# Fitting a minibinder to a STAS/SEC14 domain-containing protein

How can a binder cover greasy side chains while also satisfying the polar groups beside them? This site on a STAS/SEC14 domain-containing protein from Gammaproteobacteria combines hydrophobic helix faces, exposed loop backbone and scattered charges.

Target sequence: MDTPTINHTTIGSFEIKINRDRHFAHIIFEGEINIVEINNAYMALMDHSLFKHNMNVCNDYSNALLMVSVPELQEHASVVAQYAKQRGNTYKLAMVSNETFSSAFLGMYKVRISETNVDTEVFGSTKSALRWLER

Starting minibinder, 76 residues with two helices: MKSKLDDDEKEVLKKIVEKLEKYIKKLWDYILELKERYKNDGTFNDPESRAEVEEYEEAYKRSKKRKEMYEKELEA

Backbone model:
Amino acid sequence: MDTPTINHTTIGSFEIKINRDRHFAHIIFEGEINIVEINNAYMALMDHSLFKHNMNVCNDYSNALLMVSVPELQEHASVVAQYAKQRGNTYKLAMVSNETFSSAFLGMYKVRISETNVDTEVFGSTKSALRWLER
Amino acid sequence: MKSKLDDDEKEVLKKIVEKLEKYIKKLWDYILELKERYKNDGTFNDPESRAEVEEYEEAYKRSKKRKEMYEKELEA
């Protein structure tokens, strides 16, 4: 019998690393991530000393477990709209997940925001996401 | 403005729920297997054995919570 794969869950957290040469942020999420952590990461990026308007971003969930509902995604979309003047609205958003349920959910989010000018894509690996942002 | 699930989104959530149900069953069956194995080996009360079982039980609880969240959205 195959052993089921599990993620060891910790309190959700994130770390922001800015690539100054390529002008993107790599936000690395760990643990159980709900909408509070996603909103906090969004706001923290804008407060980062190296942040610039329309900076591209990789939201990296490869070591995280997304526990976000569709109403919570709608709430986050409202936060993004509220701060669009400061954040920018014409950047690239890469989202990384190697977990089946999260990947399907992120694909749904991509469709919901497809009417915006934020160029959004879902990736199965951090490597491919960062390569896309470096183009 | 799109505040409700459309038909495509409902299809995605239904498929997620189906996959979660299969995964939850795998977790449950494996938890029972571990408990039986450690009982037979006489190691059921060892801290390492207990910690492993607890990890799978927490994953089981998280997966059920996740499934219930999406099921409620499908019923809304």
């Amino acid at each position: 019998m195959d052993t089921p794969t599990i993620n060891h869950t910790t309190i959700g957290s994130f770390e922001i690393k800015i690539n100054r040469d390529r002008h993107f942020a790599h936000i690395i999420f760990e643990g159980e991530i709900n909408i509070v952590e996603i909103n906090n990461a969004y706001m923290a990026l804008m407060d980062h000393s190296l942040f610039k308007h329309n900076m591209n971003v990789c939201n990296d969930y490869s070591n995280a477990l997304l526990m976000v509902s569709v109403p919570e995604l709608q709430e986050h979309a409202s936060v993004v709209a509220q701060y669009a003047k400061q954040r920018g609205n014409t950047y690239k958003l890469a989202m990384v997940s190697n977990e089946t349920f999260s990947s399907a959910f992120l694909g749904m989010y991509k469709v919901r925001i497809s009417e915006t000018n934020v160029d959004t894509e879902v990736f199965g690996s951090t490597k491919s996401a960062l390569r896309w942002l470096e183009r | 403005m799109k505040s409700k699930l459309d038909d495509d989104e409902k299809e995605v959530l239904k498929k997620i729920v189906e996959k979660l149900e299969k995964y939850i069953k795998k977790l449950w069956d494996y938890i029972l297997e571990l408990k039986e194995r450690y009982k037979n080996d006489g190691t059921f009360n060892d801290p390492e054995s207990r910690a492993e079982v607890e990890e799978y039980e927490e994953a089981y609880k998280r997966s059920k919570k996740r499934k219930e969240m999406y099921e409620k959205e499908l019923e809304a």

All structures and binding effects here are computed rather than measured. Each trial mutates the parent sequence, meaning the best binder so far, and only improvements are carried forward.

## Trial 1

Problem: Changing methionine 69 to leucine leaves predicted binding about equal. True or false?

Solution: False; the variant is predicted to bind worse. Met69, on binder helix 2, rests against target Val68 and Ser69. Branched leucine may fit less well than flexible methionine, but the variant cannot be placed reliably.

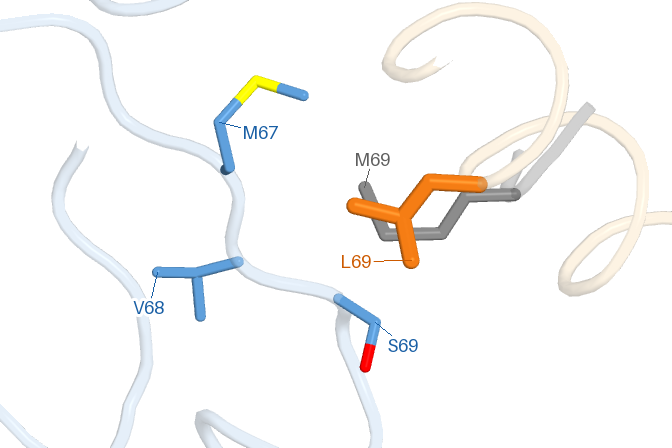
Methionine 69 (gray) to leucine (orange), with target Met67, Val68 and Ser69 in blue. Throughout, dashed lines are the polar contacts of just the one model drawn; the text goes by what most predictions agree on, which may be fewer bonds.

## Trial 2

Problem: Should glutamate 33 to tyrosine go into affinity maturation?

Solution: Optional; predicted binding seems unaffected. This helix 1 position goes from grazing target Met1 to lying against it. Contact with a potentially mobile chain end may be worth little.

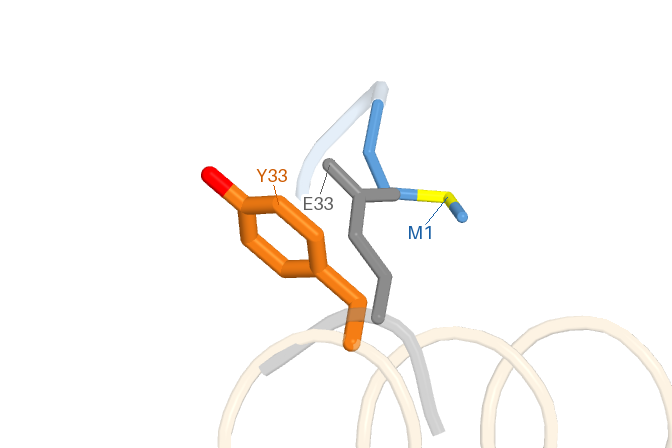
Glutamate 33 to tyrosine, with target Met1.

## Trial 3

Problem: What is the likely effect of glutamate 73 to aspartate?

Solution: A predicted gain in binding, so Asp73 joins the parent sequence. The shorter helix 2 side chain keeps its contact and backbone hydrogen bond with target Val70 but here leaves target Ser69 and Pro71. Binder Met69 also reaches target Met67, suggesting a snugger fit along this loop.

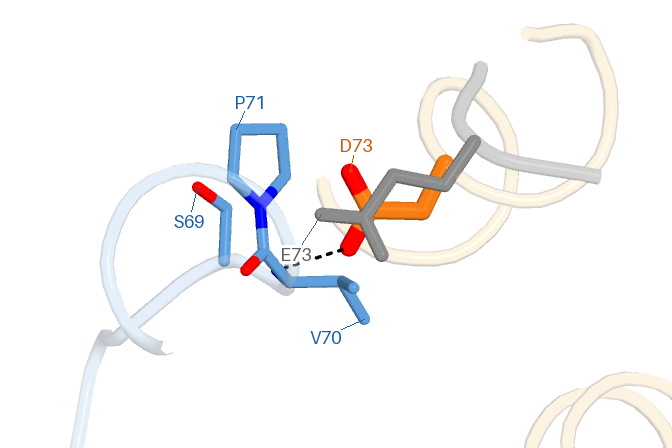
Glutamate 73 to aspartate, with target Ser69, Val70 and Pro71.

## Trial 4

Problem: Changing lysine 19 to glycine and glutamate 58 to glutamine leaves predicted binding about equal. True or false?

Solution: False; modelled binding improves, and both mutations are kept. Position 19 in helix 1 nearly loses its contact with target Phe101, while position 58 in helix 2 has no steady partner before or after. These contacts do not explain the gain, and neither mutation can be credited alone.

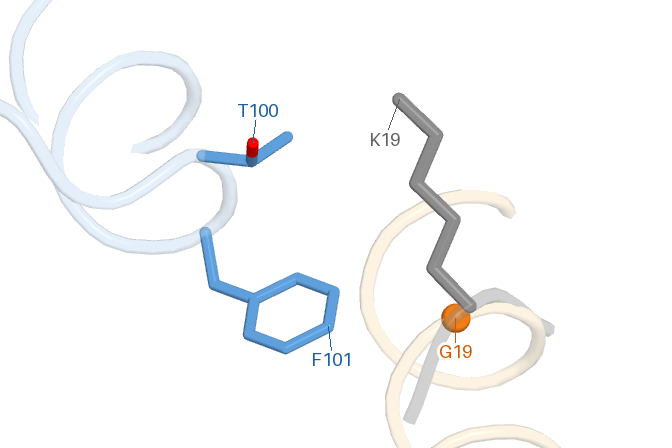
Lysine 19 to glycine, with target Thr100 and Phe101.

## Trial 5

Problem: Should tyrosine 23 to phenylalanine and tyrosine 56 to phenylalanine go forward together?

Solution: Optional; computed binding seems unchanged. Removing the hydroxyls, one on each helix, costs hydrogen bonds to the target backbone at Thr5 and Pro4. New packing may compensate: binder Phe23 meets target Pro4, and binder Phe56 adds target Thr3.

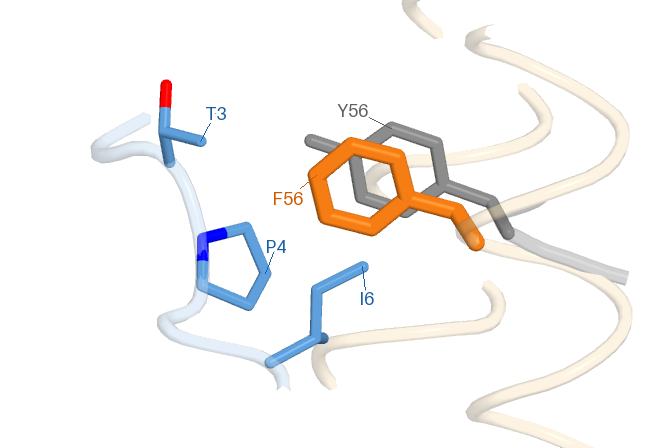
Tyrosine 56 to phenylalanine, with target Thr3, Pro4 and Ile6.

## Trial 6

Problem: What is the likely effect of arginine 66 to asparagine?

Solution: A large predicted loss in binding. From helix 2, arginine forms a salt bridge with target Glu99, hydrogen-bonds to target Ser102 and the Leu66 backbone, and lies against target Met67 and Phe101. Asparagine keeps only the Met67 contact, probably because this network needs arginine's reach and charge.

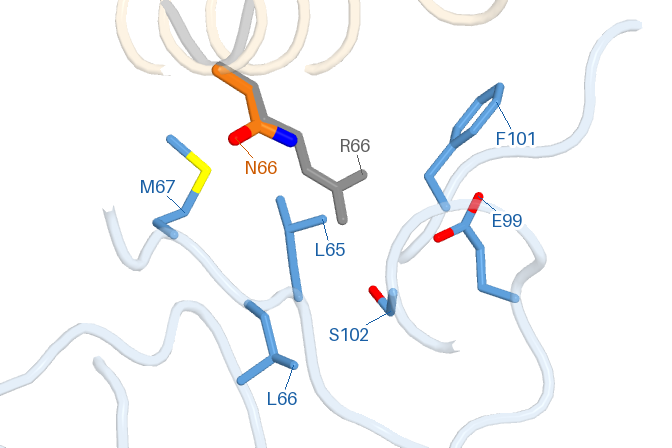
Arginine 66 to asparagine, with target Leu66, Met67, Glu99, Phe101 and Ser102.

## Trial 7

Problem: Changing leucine 27 to asparagine and glutamate 55 to glutamine leaves predicted binding about equal. True or false?

Solution: True, in the prediction. Position 27 in helix 1 loses most of its contact with target Pro4. Position 55 in helix 2 gives up packing and hydrogen bonding with target His8 and merely brushes target Ile6. The original contacts appear dispensable.

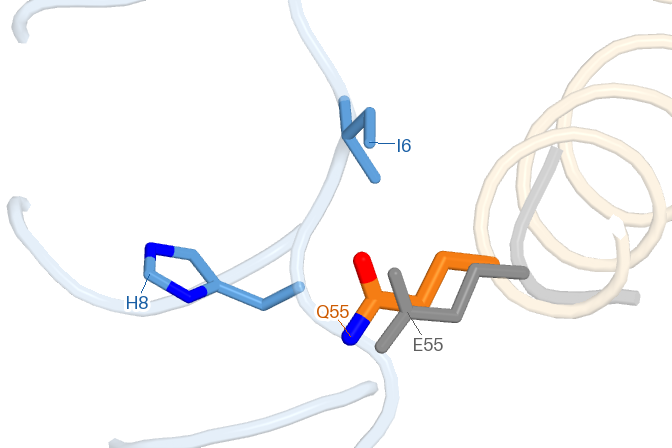
Glutamate 55 to glutamine, with target Ile6 and His8.

## Trial 8

Problem: Should lysine 2 to tryptophan and tyrosine 70 to leucine go into affinity maturation?

Solution: No; they seem to undermine predicted binding severely. In the binder's opening loop, Trp2 spreads across target Leu73, Gln74, Ala77, Tyr109 and Arg112, and backbone hydrogen bonding to that arginine shifts. On helix 2, Leu70 loses tyrosine's hydrogen bond to the target Val68 backbone and its packing against target Phe105. That loss may dominate, though neither mutation is tested alone.

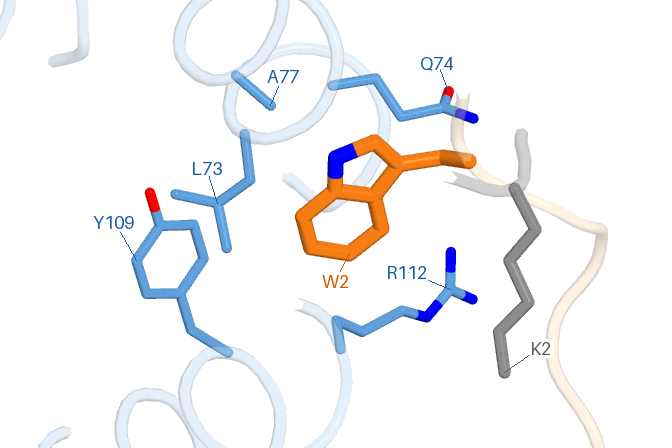
Lysine 2 to tryptophan, with target Leu73, Gln74, Ala77, Tyr109 and Arg112.

## Trial 9

Problem: What is the likely effect of glutamate 33 to tyrosine in the current parent sequence?

Solution: No real change in binding is predicted. Tyrosine again turns a glancing contact with target Met1 into a fuller one, without evident benefit.

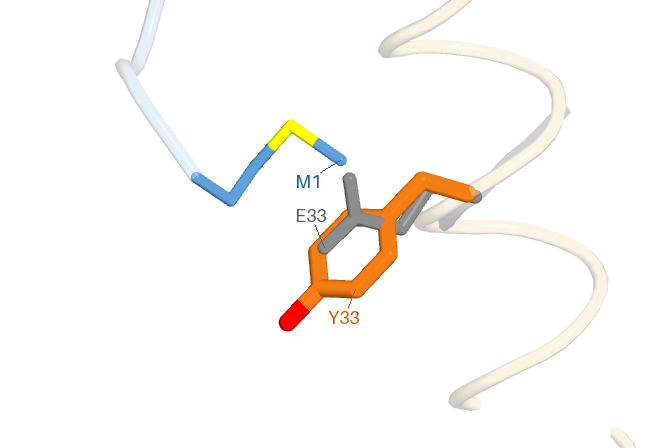
Glutamate 33 to tyrosine, with target Met1.

## Trial 10

Problem: Changing lysine 4 to arginine and tyrosine 30 to arginine leaves predicted binding about equal. True or false?

Solution: True; modelled binding is similar. Binder loop residue 4 keeps its backbone hydrogen bond to target Arg112. In helix 1, Arg30 loses target Met1 but retains Thr3 and Pro4, so its long side chain may stand in for the ring.

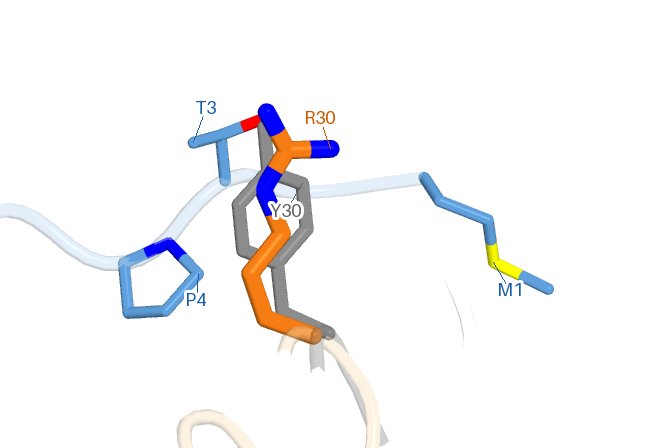
Tyrosine 30 to arginine, with target Met1, Thr3 and Pro4.

## Trial 11

Problem: Should glutamate 9 to glycine and methionine 69 to glutamine go forward together?

Solution: No; predicted binding falls sharply. In helix 1, Glu9 touches target Met108 and pairs with target Arg112, while binder Met69 covers target Met67 through Ser69. No dependable complex emerges for the variant. A lost salt bridge, a helix loosened by glycine or added polarity at position 69 could each contribute.

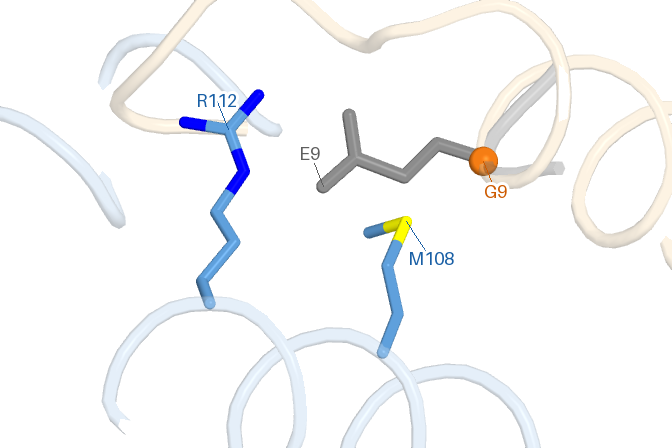
Glutamate 9 to glycine, overlaid on the parent's pose, with target Met108 and Arg112.

## Trial 12

Problem: What is the likely effect of leucine 27 to valine?

Solution: Likely no real change in computed binding. The smaller helix 1 side chain still reaches target Pro4, suggesting that leucine's extra bulk is unnecessary.

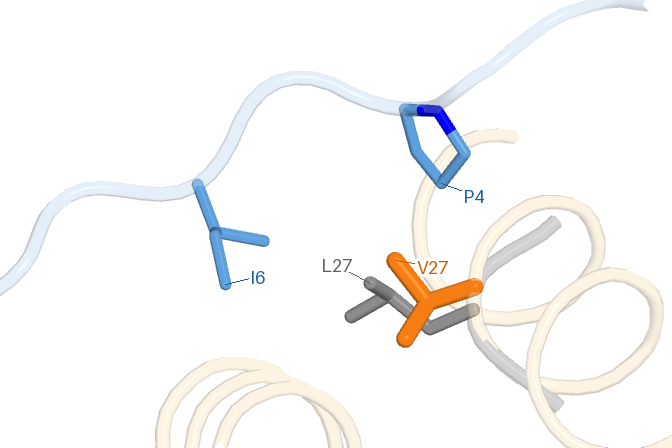
Leucine 27 to valine, with target Pro4 and Ile6.

## Trial 13

Problem: Changing tyrosine 56 to tryptophan leaves predicted binding about equal. True or false?

Solution: True; similar binding is expected. Like phenylalanine, tryptophan loses the hydrogen bond to the target Pro4 backbone while covering target Thr3, Pro4 and Ile6. An aromatic surface seems sufficient here.

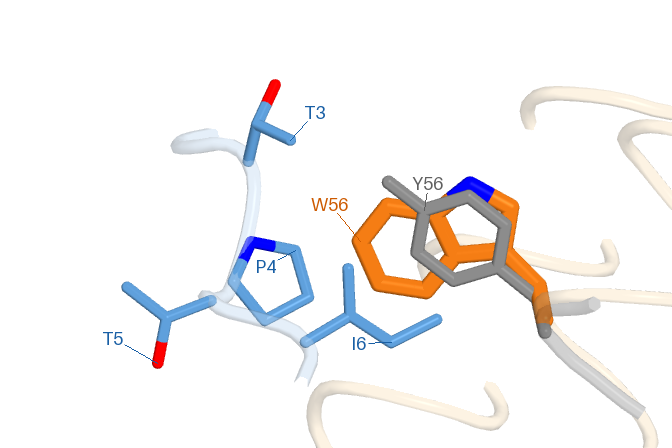
Tyrosine 56 to tryptophan, with target Thr3 through Ile6.

## Trial 14

Problem: Should aspartate 73 to glutamine go into affinity maturation?

Solution: No; it seems to weaken predicted binding. Glutamine preserves the hydrogen bond to the target Val70 backbone and reaches target Pro71, as glutamate does, while binder Ile16 loses target Phe105. Both longer residues trail aspartate, charged or not, which suggests that length matters.

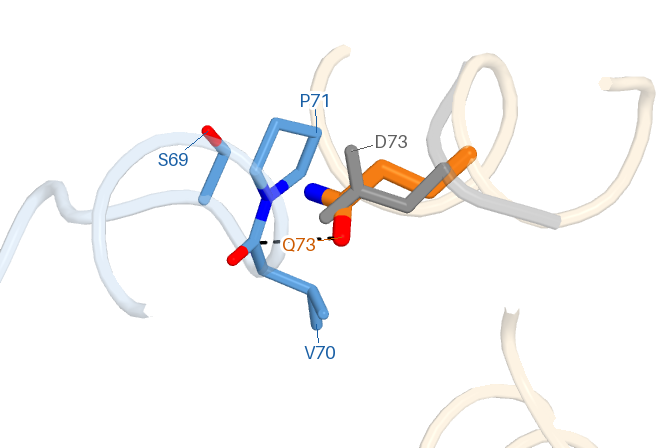
Aspartate 73 to glutamine, with target Ser69, Val70 and Pro71.

## Trial 15

Problem: What is the likely effect of glutamate 9 to glutamine with tyrosine 70 to phenylalanine?

Solution: A large loss in modelled binding. Binder Gln9 replaces the salt bridge to target Arg112 with a hydrogen bond, and binder Lys2 and Lys4 lose their backbone bonds to that arginine. Binder Phe70 still touches target Phe105 but lacks the hydroxyl that bonds to the target Val68 backbone. Either mutation, or both, could be responsible.

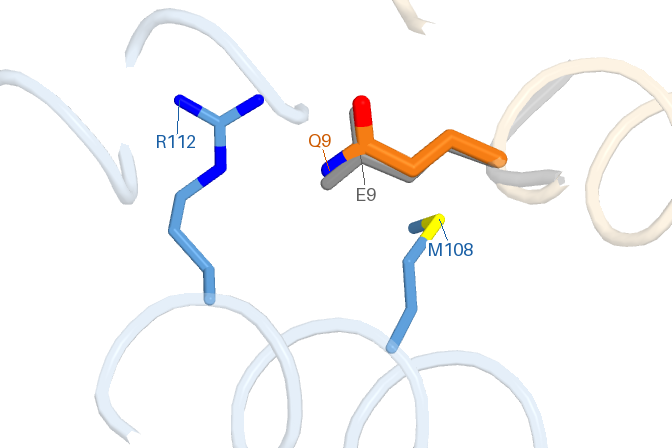
Glutamate 9 to glutamine, with target Met108 and Arg112.

## Trial 16

Problem: Changing isoleucine 16 to glutamate and tyrosine 56 to arginine leaves predicted binding about equal. True or false?

Solution: False; predicted binding is far worse, and the variant's placement is uncertain. In helix 1, Ile16 nestles among target Phe101, Ala104 and Phe105, while binder Tyr56 covers target Pro4 and Ile6. Burying charge against either nonpolar patch is probably costly, though the effects cannot be separated.

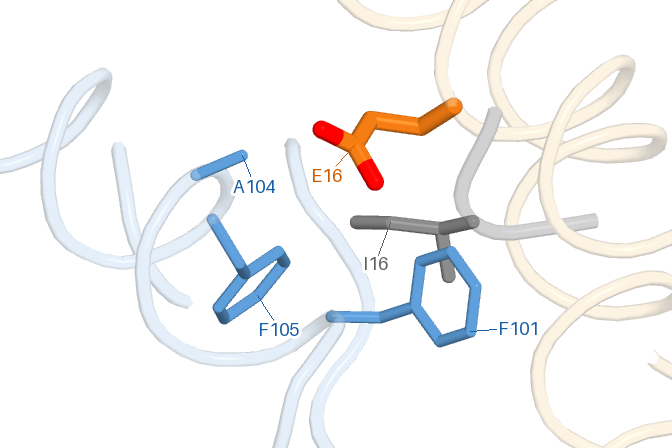
Isoleucine 16 to glutamate, with target Phe101, Ala104 and Phe105.

## Trial 17

Problem: Should arginine 62 to asparagine and lysine 65 to arginine go forward together?

Solution: Yes; they seem to boost predicted binding, and both are kept. On helix 2, Asn62 trades hydrogen bonds to target Thr9 and the Asn7 backbone for packing against target Leu65. Binder Arg65 retains lysine's salt bridge to target Glu32 and contact with target Met67. The pair may fit these loops better, but the contacts single out neither mutation.

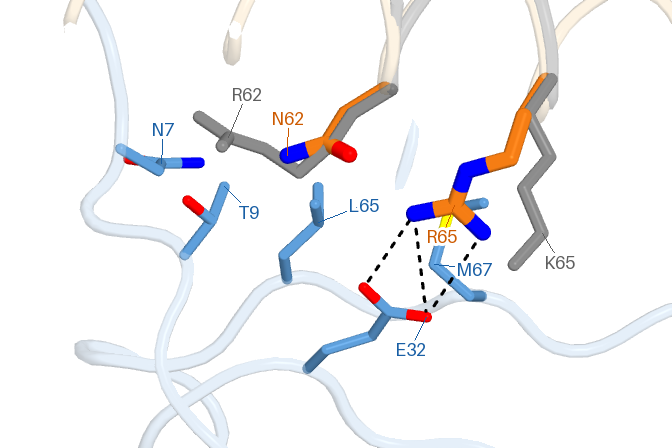
Arginine 62 to asparagine and lysine 65 to arginine, with target Asn7, Thr9, Glu32, Leu65 and Met67.

## What this target wants

The best design carries Gly19, Gln58, Asn62, Arg65 and Asp73. Its interface is confidently modelled, and it is predicted to bind far better than the start.

Final sequence: MKSKLDDDEKEVLKKIVEGLEKYIKKLWDYILELKERYKNDGTFNDPESRAEVEEYEQAYKNSKRRKEMYEKDLEA

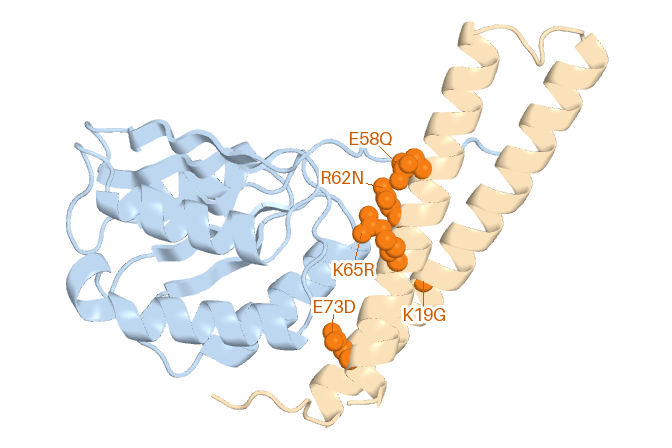
The final complex, with the target pale blue, the binder pale orange and the mutated side chains as orange spheres.

The predictions favor a helix 2 closely matched to the target loop around Met67. The clearest requirement is binder Arg66, long and positive enough to pair with target Glu99 while bonding to the loop backbone. Flexible Met69 and short Asp73 are favored nearby. Paired mutations suggest, less directly, keeping binder Tyr70 with its hydroxyl, Asn62 with Arg65, an acid at position 9 facing target Arg112, and a hydrophobic residue at position 16.

Binder positions 23, 27, 30, 33 and 55, facing the target's N-terminal stretch, tolerate the substitutions tried, and position 56 accepts different aromatic rings. The predictions disfavor shortening residue 66, lengthening residue 73, replacing Met69 with leucine, or charging positions 16 and 56 together.